The target is a glutaredoxin family protein from Bacillaceae.

Target sequence: MNIVVYSHSNCIYCNHQKQWMEENNIEFQEKDIKNDQESYMEFLKIKAPGTPFTIIKTKKTEHQIIGFNKEQLTKLLLQPNRMEQ

Starting antibody Fv, numbered sequentially along each chain: VH: DVQLQESGPSLVKPSQTLSLTCSVTGDSSSVKKLSWIRKFPGNRLEYMGYVLISGDTNYNPSLKSRISITRDTSKNQYYLDLNSVTTEDTATYYCANGTLDYWGQGTLVTVSA VL: DIVLTQSPATLSVTPGNSVSLSCRASQSVGNWLHWYQQKSHESPRLLIKFASTRLSGIPSRFSGSGSGTDFTLSINSVETEDFGMYFCQQRINQNPTFGGGTKLEIK

A model of the two together, with the target as the first chain:
Amino acid sequence: MNIVVYSHSNCIYCNHQKQWMEENNIEFQEKDIKNDQESYMEFLKIKAPGTPFTIIKTKKTEHQIIGFNKEQLTKLLLQPNRMEQ
Amino acid sequence: DVQLQESGPSLVKPSQTLSLTCSVTGDSSSVKKLSWIRKFPGNRLEYMGYVLISGDTNYNPSLKSRISITRDTSKNQYYLDLNSVTTEDTATYYCANGTLDYWGQGTLVTVSA
Amino acid sequence: DIVLTQSPATLSVTPGNSVSLSCRASQSVGNWLHWYQQKSHESPRLLIKFASTRLSGIPSRFSGSGSGTDFTLSINSVETEDFGMYFCQQRINQNPTFGGGTKLEIK
Repeated sequence: MNIVVYSHSNCIYCNHQKQWMEENNIEFQEKDIKNDQESYMEFLKIKAPGTPFTIIKTKKTEHQIIGFNKEQLTKLLLQPNRMEQ
Repeated sequence: DVQLQESGPSLVKPSQTLSLTCSVTGDSSSVKKLSWIRKFPGNRLEYMGYVLISGDTNYNPSLKSRISITRDTSKNQYYLDLNSVTTEDTATYYCANGTLDYWGQGTLVTVSA
Repeated sequence: DIVLTQSPATLSVTPGNSVSLSCRASQSVGNWLHWYQQKSHESPRLLIKFASTRLSGIPSRFSGSGSGTDFTLSINSVETEDFGMYFCQQRINQNPTFGGGTKLEIK
């Protein structure tokens, strides 16, 4: 399972989501759209509507989460069947 | 509990590559991000970068041209390579987990002709 | 880089007295400010995470406060084992930085 979060440090909900993920022992790759040009170009290409924007890839599926949606992140990452497939 | 331990040479010549290993024992599955930090003479701490269990990395911009952090999942070992060292790279080097609450004991590396 | 400025550089205190250590950030770090203790010949020890959350096993005489740019580590009734270096650290972004430290020493 591969988790990518597009974010920047001035984004309050980004900072809340990252803290929540850390407290739940969820590893992720952060892509800083303010300080990394490659990450910004990726963000534009995927037409993300804003930050935080989370992409969760498993072997079988891809999920895109708009904003800090704790309910959806919990279902995908913390439910009994959250193991990588 | 998880234990981290740095190993490698204590003396490196200028222009060479500094290579260190971090060995993780105990609850090694709890380490999902491995960080390297160094402490210079005079007590200044510098975060160097990390590697995720996936192999993805992120490096301090000041070191990005010279640093490589890698891992061997079968050995629970993580590696730091710092190329083209100078005497200014003399420091105590630490490995730590991603939240920086578990640290190795540190290893002093002196860069001297 | 986000610069963390710690003051004072050295703080001399008689055991039993209380102290406050300051950390100031060059830009907002929200609550992503963490406090470490480092004694001679030891690795850094995390005391407080996210400005005010004390780690398990850390004595209740340690507390943290603040948000944004101004942060304080308080030690009520300093004990002899508390002497050493104290560092603040931010990791709101992918370039974590540390403050220059405050040395807590016996008066």

All structures and binding effects described here are computational predictions, with no experimental measurement behind them.

Step 1 combines VH S54W and VL Q94N, which would seem to leave predicted affinity higher. In CDR-H2, S54 only grazes target E27, whereas tryptophan spreads over target M1, N2, I3 and F28, plausibly burying more surface. In CDR-L3, N94 keeps the glutamine's packing and backbone hydrogen bond with target E30. VH K33 also gains packing and a salt bridge with target E27, and a hydrogen bond to the target F28 backbone. Neither substitution is tested alone, and both enter the template, the best design so far.

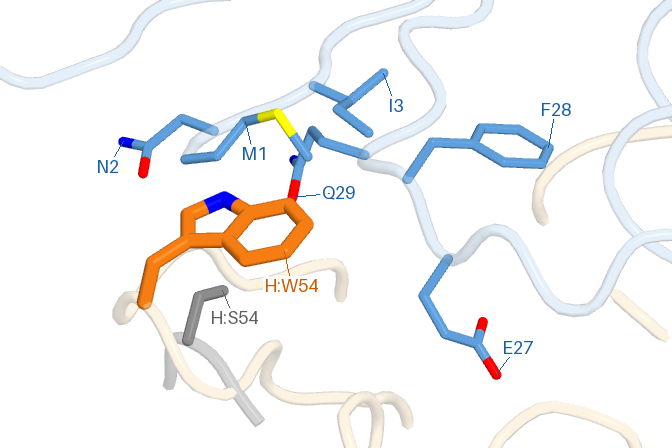
VH S54W near target M1, N2, I3 and E27 to Q29, with the old side chain gray, the new one orange and target residues blue. Each close-up shows one of several predicted models, with close polar atoms joined by dashes; only those that persist from model to model count as bonds in the text.

Step 2 scores VH G98I with VL N31G, and the verdict is a large predicted loss. I98 in CDR-H3 makes no steady contact where glycine brushes target E27, and G31 in CDR-L1 lacks the amide that hydrogen-bonds to target Q19. The VH K33 salt bridge and VH T99 packing on target E22 also disappear, suggesting a wider disturbance.

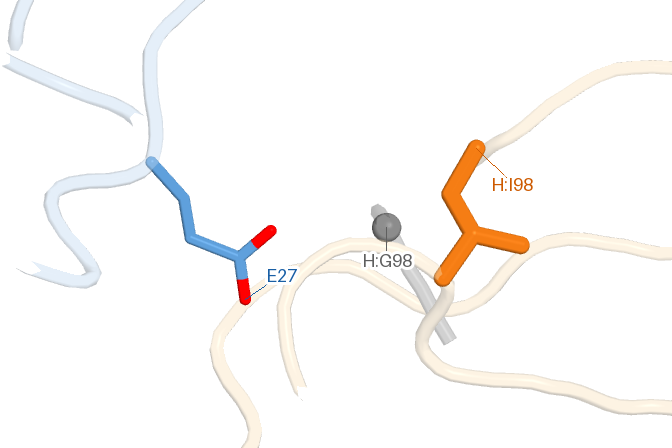
VH G98I beside target E27.

In step 3, VL I92N and N94H yield a binder predicted to grip far less firmly than the template. N92 keeps the packing on target S9 and the backbone hydrogen bond to target K18, but trades packing on target N15 for a hydrogen bond. H94 leaves target E30 for D32 and N35, and VL W32 gains contact with target N15. The new polar contacts apparently do not repay those surrendered.

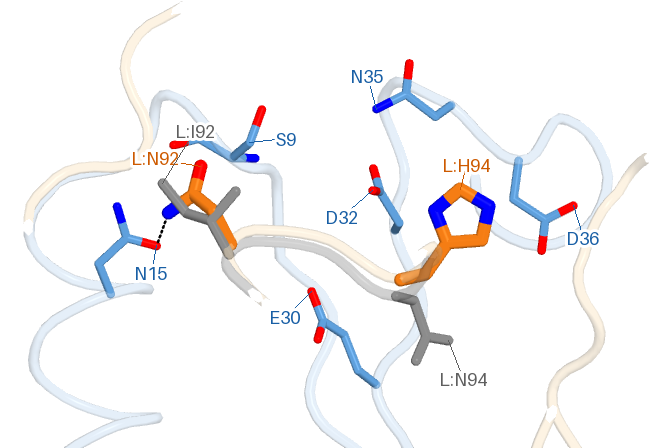
VL I92N and N94H with target S9, N15, E30, D32, N35 and D36.

Step 4 modifies the binder through VH W54Q and D56S, and predicted affinity falls. Glutamine retains only target N2 from the patch the tryptophan covers, while serine packs on target Q29 as aspartate does. The shrunken footprint at VH 54 is the likelier cause.

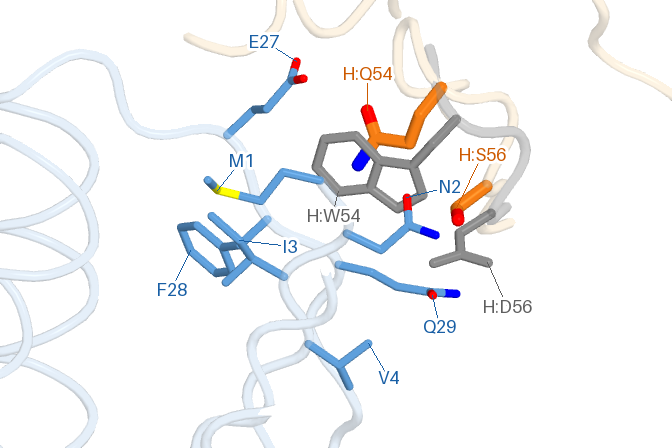
VH W54Q and D56S with target M1 to V4 and E27 to Q29.

The step 5 variant, VH K32N with T99A, is judged far worse than the template in predicted binding. K32 in CDR-H1 rests against target E27, and T99 against target E22. Both replacements are shorter, and one removes a positive charge beside an acidic patch. The variant cannot be placed reliably on the target, so its contacts are unknown.

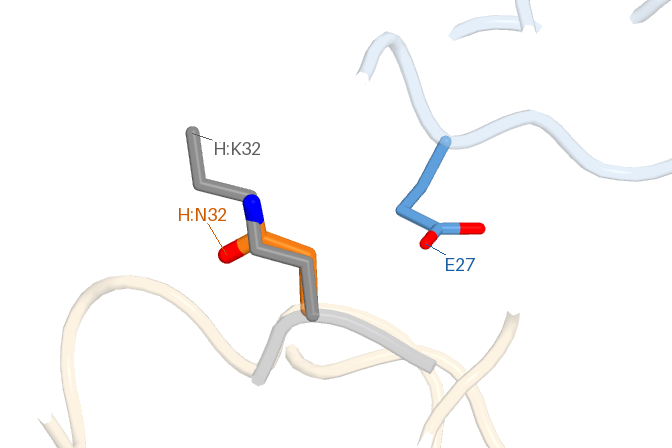
VH K32N beside target E27.

In step 6, VH Y50K and VL N93R would seem to leave predicted affinity much lower. Y50 in CDR-H2 hydrogen-bonds to the target E30 backbone, while N93 skims target K18, E30, D32 and N35. No dependable binding geometry emerges, which suggests that nearby acidic residues do not guarantee a place for long cationic side chains.

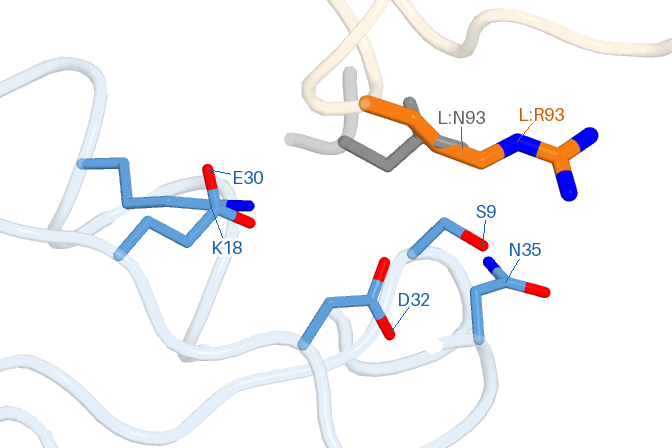
VL N93R with target S9, K18, E30, D32 and N35.

Step 7 scores VL R91I with N94Y, and the predicted verdict is a heavy loss. Isoleucine cannot reproduce the salt bridge from R91 to target E22, and tyrosine puts a bulky ring where asparagine meets the target E30 backbone. The modelled complex is too uncertain to show which matters more.

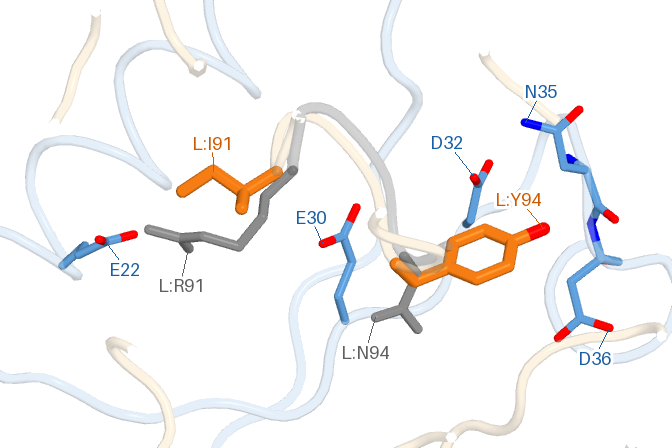
VL N94Y and R91I, overlaid on the template's pose, with target E22, E30, D32, N35 and D36.

In step 8, VH Y50Q and VL R91P give a binder expected to hold the target far less firmly. The pair removes the tyrosine that bonds to the target E30 backbone and the arginine that pairs with target E22. Proline may also distort CDR-L3, although no reliable pose is available to show this.

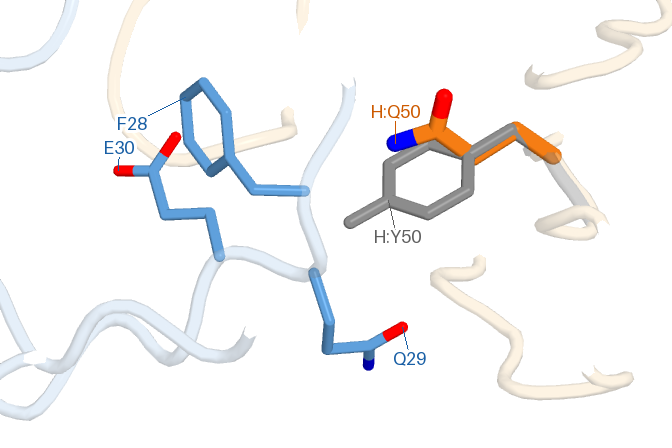
VH Y50Q, overlaid on the template's pose, with target F28, Q29 and E30.

Step 9 introduces VL I92P and N93R, and computed affinity falls sharply. I92 packs on target S9 and N15 and uses its backbone to bond to target K18, an arrangement that a rigid proline could upset. Arginine again replaces the lightly engaged N93, and the variant's position on the target is unresolved.

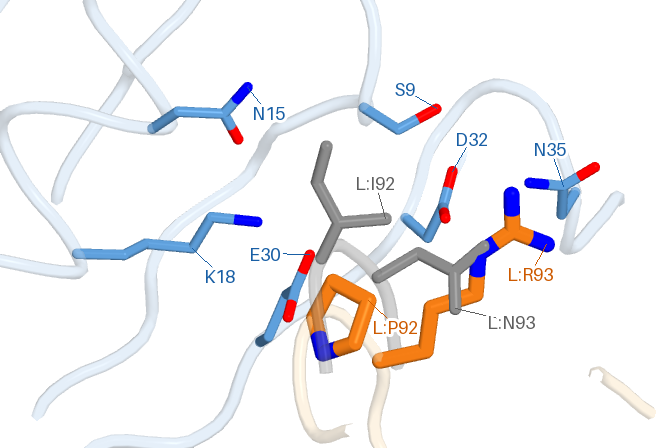
VL I92P and N93R with target S9, N15, K18, E30, D32 and N35.

The step 10 variant, VH W54V with VL N94H, is predicted to bind far worse. Valine only just reaches target M1 and N2, and histidine again abandons target E30 for D32 and N35. A new hydrogen bond from VH D56 to target N2 appears insufficient to compensate.

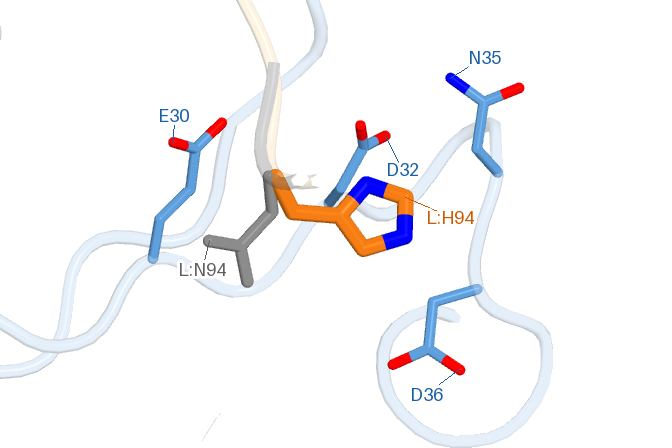
VL N94H with target E30, D32, N35 and D36.

In step 11, VH L52F and VL I92L would seem to reduce predicted affinity greatly. F52 in CDR-H2 packs on target F28 and Q29 as leucine does, while L92 loses target N15, which VL W32 picks up. VH K32 gains a backbone bond to target E27, but the VH K33 salt bridge and the VH T57 backbone bond to target Q29 are lost. Conservative changes in shape may thus unsettle neighbouring residues.

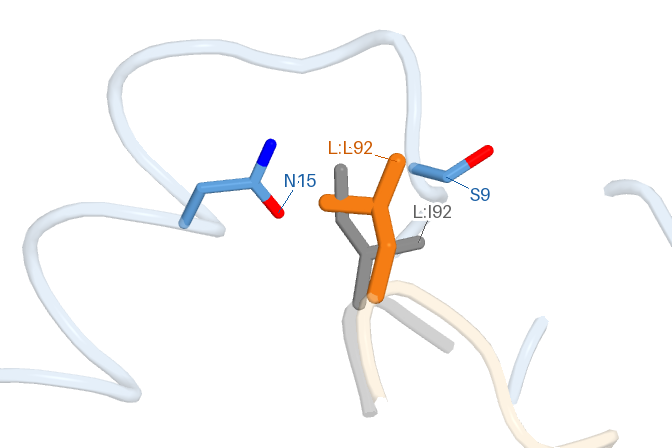
VL I92L with target S9 and N15.

Step 12 scores VH L52I with VL F50E, and the verdict is a large computed loss, with no trustworthy pose. Isoleucine moves the branch point of the side chain lying on target F28 and Q29. In CDR-L2, F50 packs on target Q19 and E22, so glutamate would both remove a ring and bring like charges together.

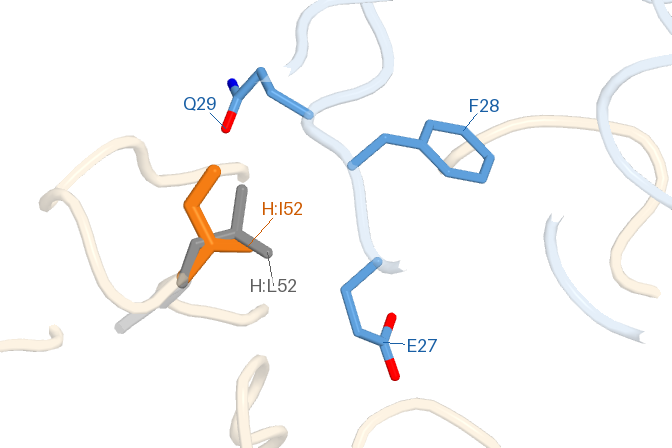
VH L52I, overlaid on the template's pose, with target E27, F28 and Q29.

In step 13, VH D56G and T99R yield a binder predicted to grip more firmly. Arginine keeps the threonine's packing on target E22 and adds a hydrogen bond to target N25 and a salt bridge with target E27. Its length and charge seem well suited to this acidic patch. Glycine gives up most contact with target Q29 but removes a negative charge, which may also help. Both substitutions join the template.

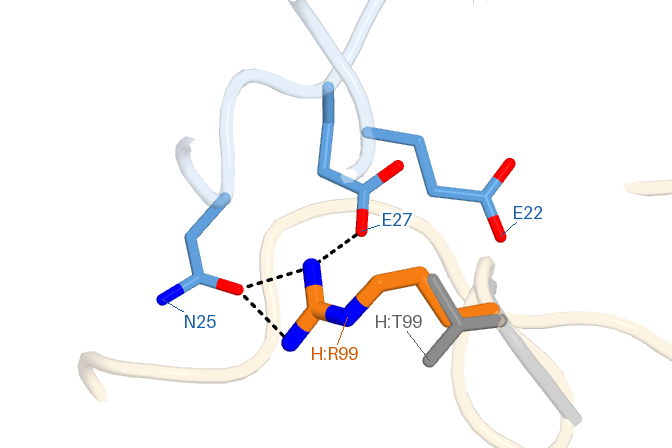
VH T99R with target E22, N25 and E27.

Step 14 applies VH L52T and W54Y, and predicted affinity holds roughly steady. Threonine keeps only a trace of the leucine's contact along target E27 to Q29. Tyrosine packs on target M1 and N2, as tryptophan does, and hydrogen-bonds to the M1 backbone. This may offset the reduced packing and the loss of the VH K33 salt bridge and the VH R99 bond to target N25. The template is unchanged.

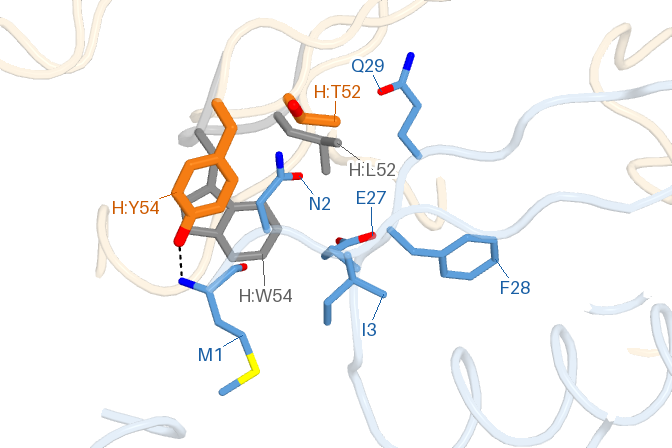
VH W54Y and L52T with target M1 to I3 and E27 to Q29.

The step 15 variant, VH T57W with VL N93T, is judged better in predicted binding. W57 in CDR-H2 preserves the backbone hydrogen bond to target Q29 without adding a side-chain contact. T93 skims only target S9, whereas asparagine also brushes target K18, E30, D32 and N35. These contacts do not explain the gain. Both substitutions are carried forward.

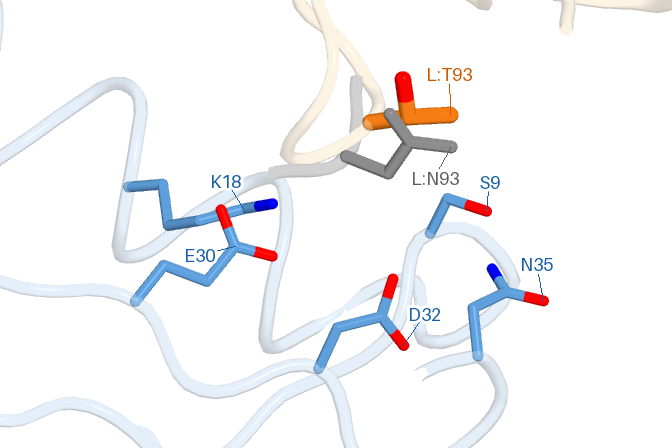
VL N93T with target S9, K18, E30, D32 and N35.

In step 16, VH G56I and VL I92L would seem to leave predicted affinity far lower. L92 keeps the isoleucine's contacts this time, and I56 packs on target Q29, which glycine scarcely reaches. However, VH K33 loses its bond to the target F28 backbone, and VH Y50 loses both Q29 and the E30 backbone. Added bulk may shift the binder along this edge.

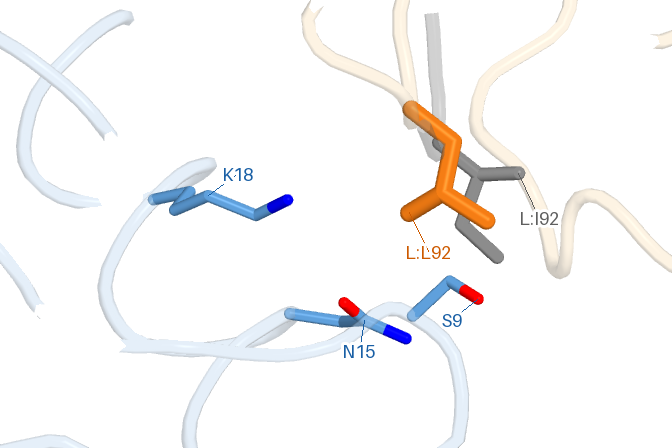
VL I92L with target S9, N15 and K18.

Step 17 scores VH G56K with R99V, and the predicted verdict is a severe loss. Lysine packs on target Q29, but the same VH K33 and Y50 contacts vanish. Valine retains target E22 while lacking the reach and charge to engage target N25 and E27, consistent with a role for the arginine.

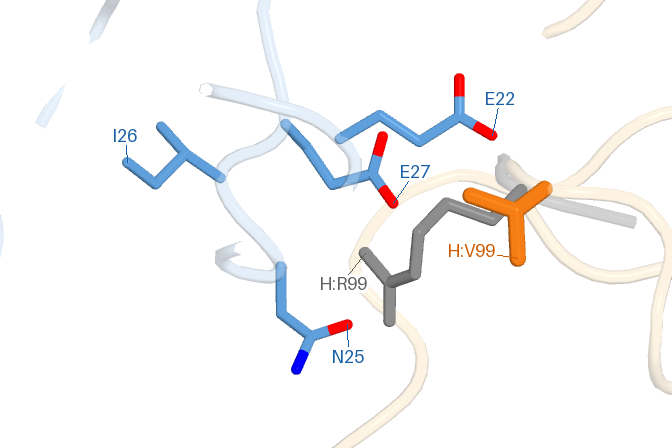
VH R99V with target E22, N25, I26 and E27.

In step 18, VH L52S and W54I produce a binder expected to grip much less firmly. Serine hydrogen-bonds to target E27 but releases F28 and Q29, while isoleucine leaves the target's N-terminus for E27 and F28. VH K32 gains a bond to the target N25 backbone, yet the VH K33 and Y50 contacts are lost again. Their loss therefore does not require bulk at VH 56.

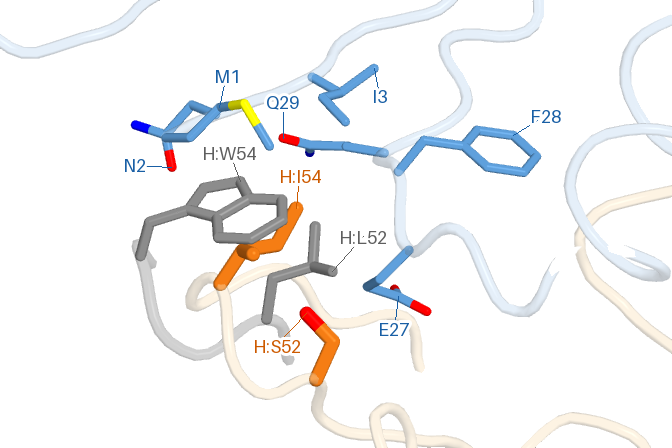
VH W54I and L52S with target M1 to I3 and E27 to Q29.

The best design is that of step 15, carrying VH S54W, D56G, T57W and T99R with VL N93T and Q94N. Its interface is modelled with confidence, and it is predicted to bind far better than the starting Fv.

Final sequence: VH: DVQLQESGPSLVKPSQTLSLTCSVTGDSSSVKKLSWIRKFPGNRLEYMGYVLIWGGWNYNPSLKSRISITRDTSKNQYYLDLNSVTTEDTATYYCANGRLDYWGQGTLVTVSA VL: DIVLTQSPATLSVTPGNSVSLSCRASQSVGNWLHWYQQKSHESPRLLIKFASTRLSGIPSRFSGSGSGTDFTLSINSVETEDFGMYFCQQRITNNPTFGGGTKLEIK

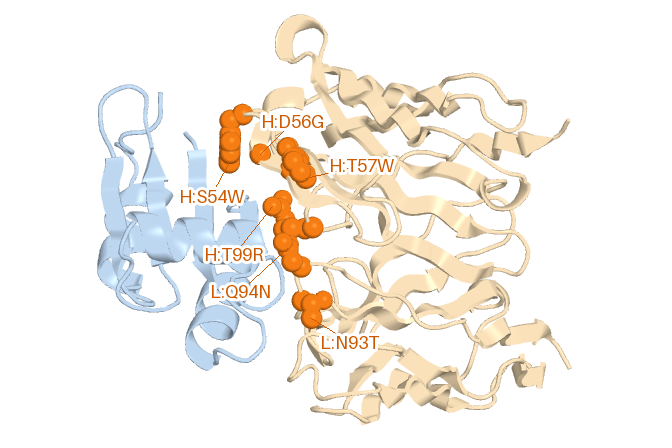
The final complex, with the target pale blue, the binder pale orange and side chains that differ from the start as orange spheres.

Although paired substitutions leave individual contributions uncertain, the predictions favor positive side chains around target E22 and E27, supplied by VL R91 and VH K32, K33 and R99. They favor a large aromatic at VH 54 over the target's N-terminus, with tryptophan or possibly tyrosine. Along target F28 to E30, they favor hydrogen bonding through VH K33, VH Y50, the VH 57 backbone and VL N94, with leucine packing at VH 52 and glycine at VH 56. Near the target helix bearing N15 to E22, they favor the VL N31 amide, the VL W32 and F50 rings, and isoleucine at VL 92. The changes to avoid are those seen only in poorer variants: nonaromatic replacements of VH W54, bulk at VH 56 or 98, small hydrophobic residues at VH 99, an acid at VL 50, loss of VL R91, proline at VL 92, arginine at VL 93 and rings at VL 94.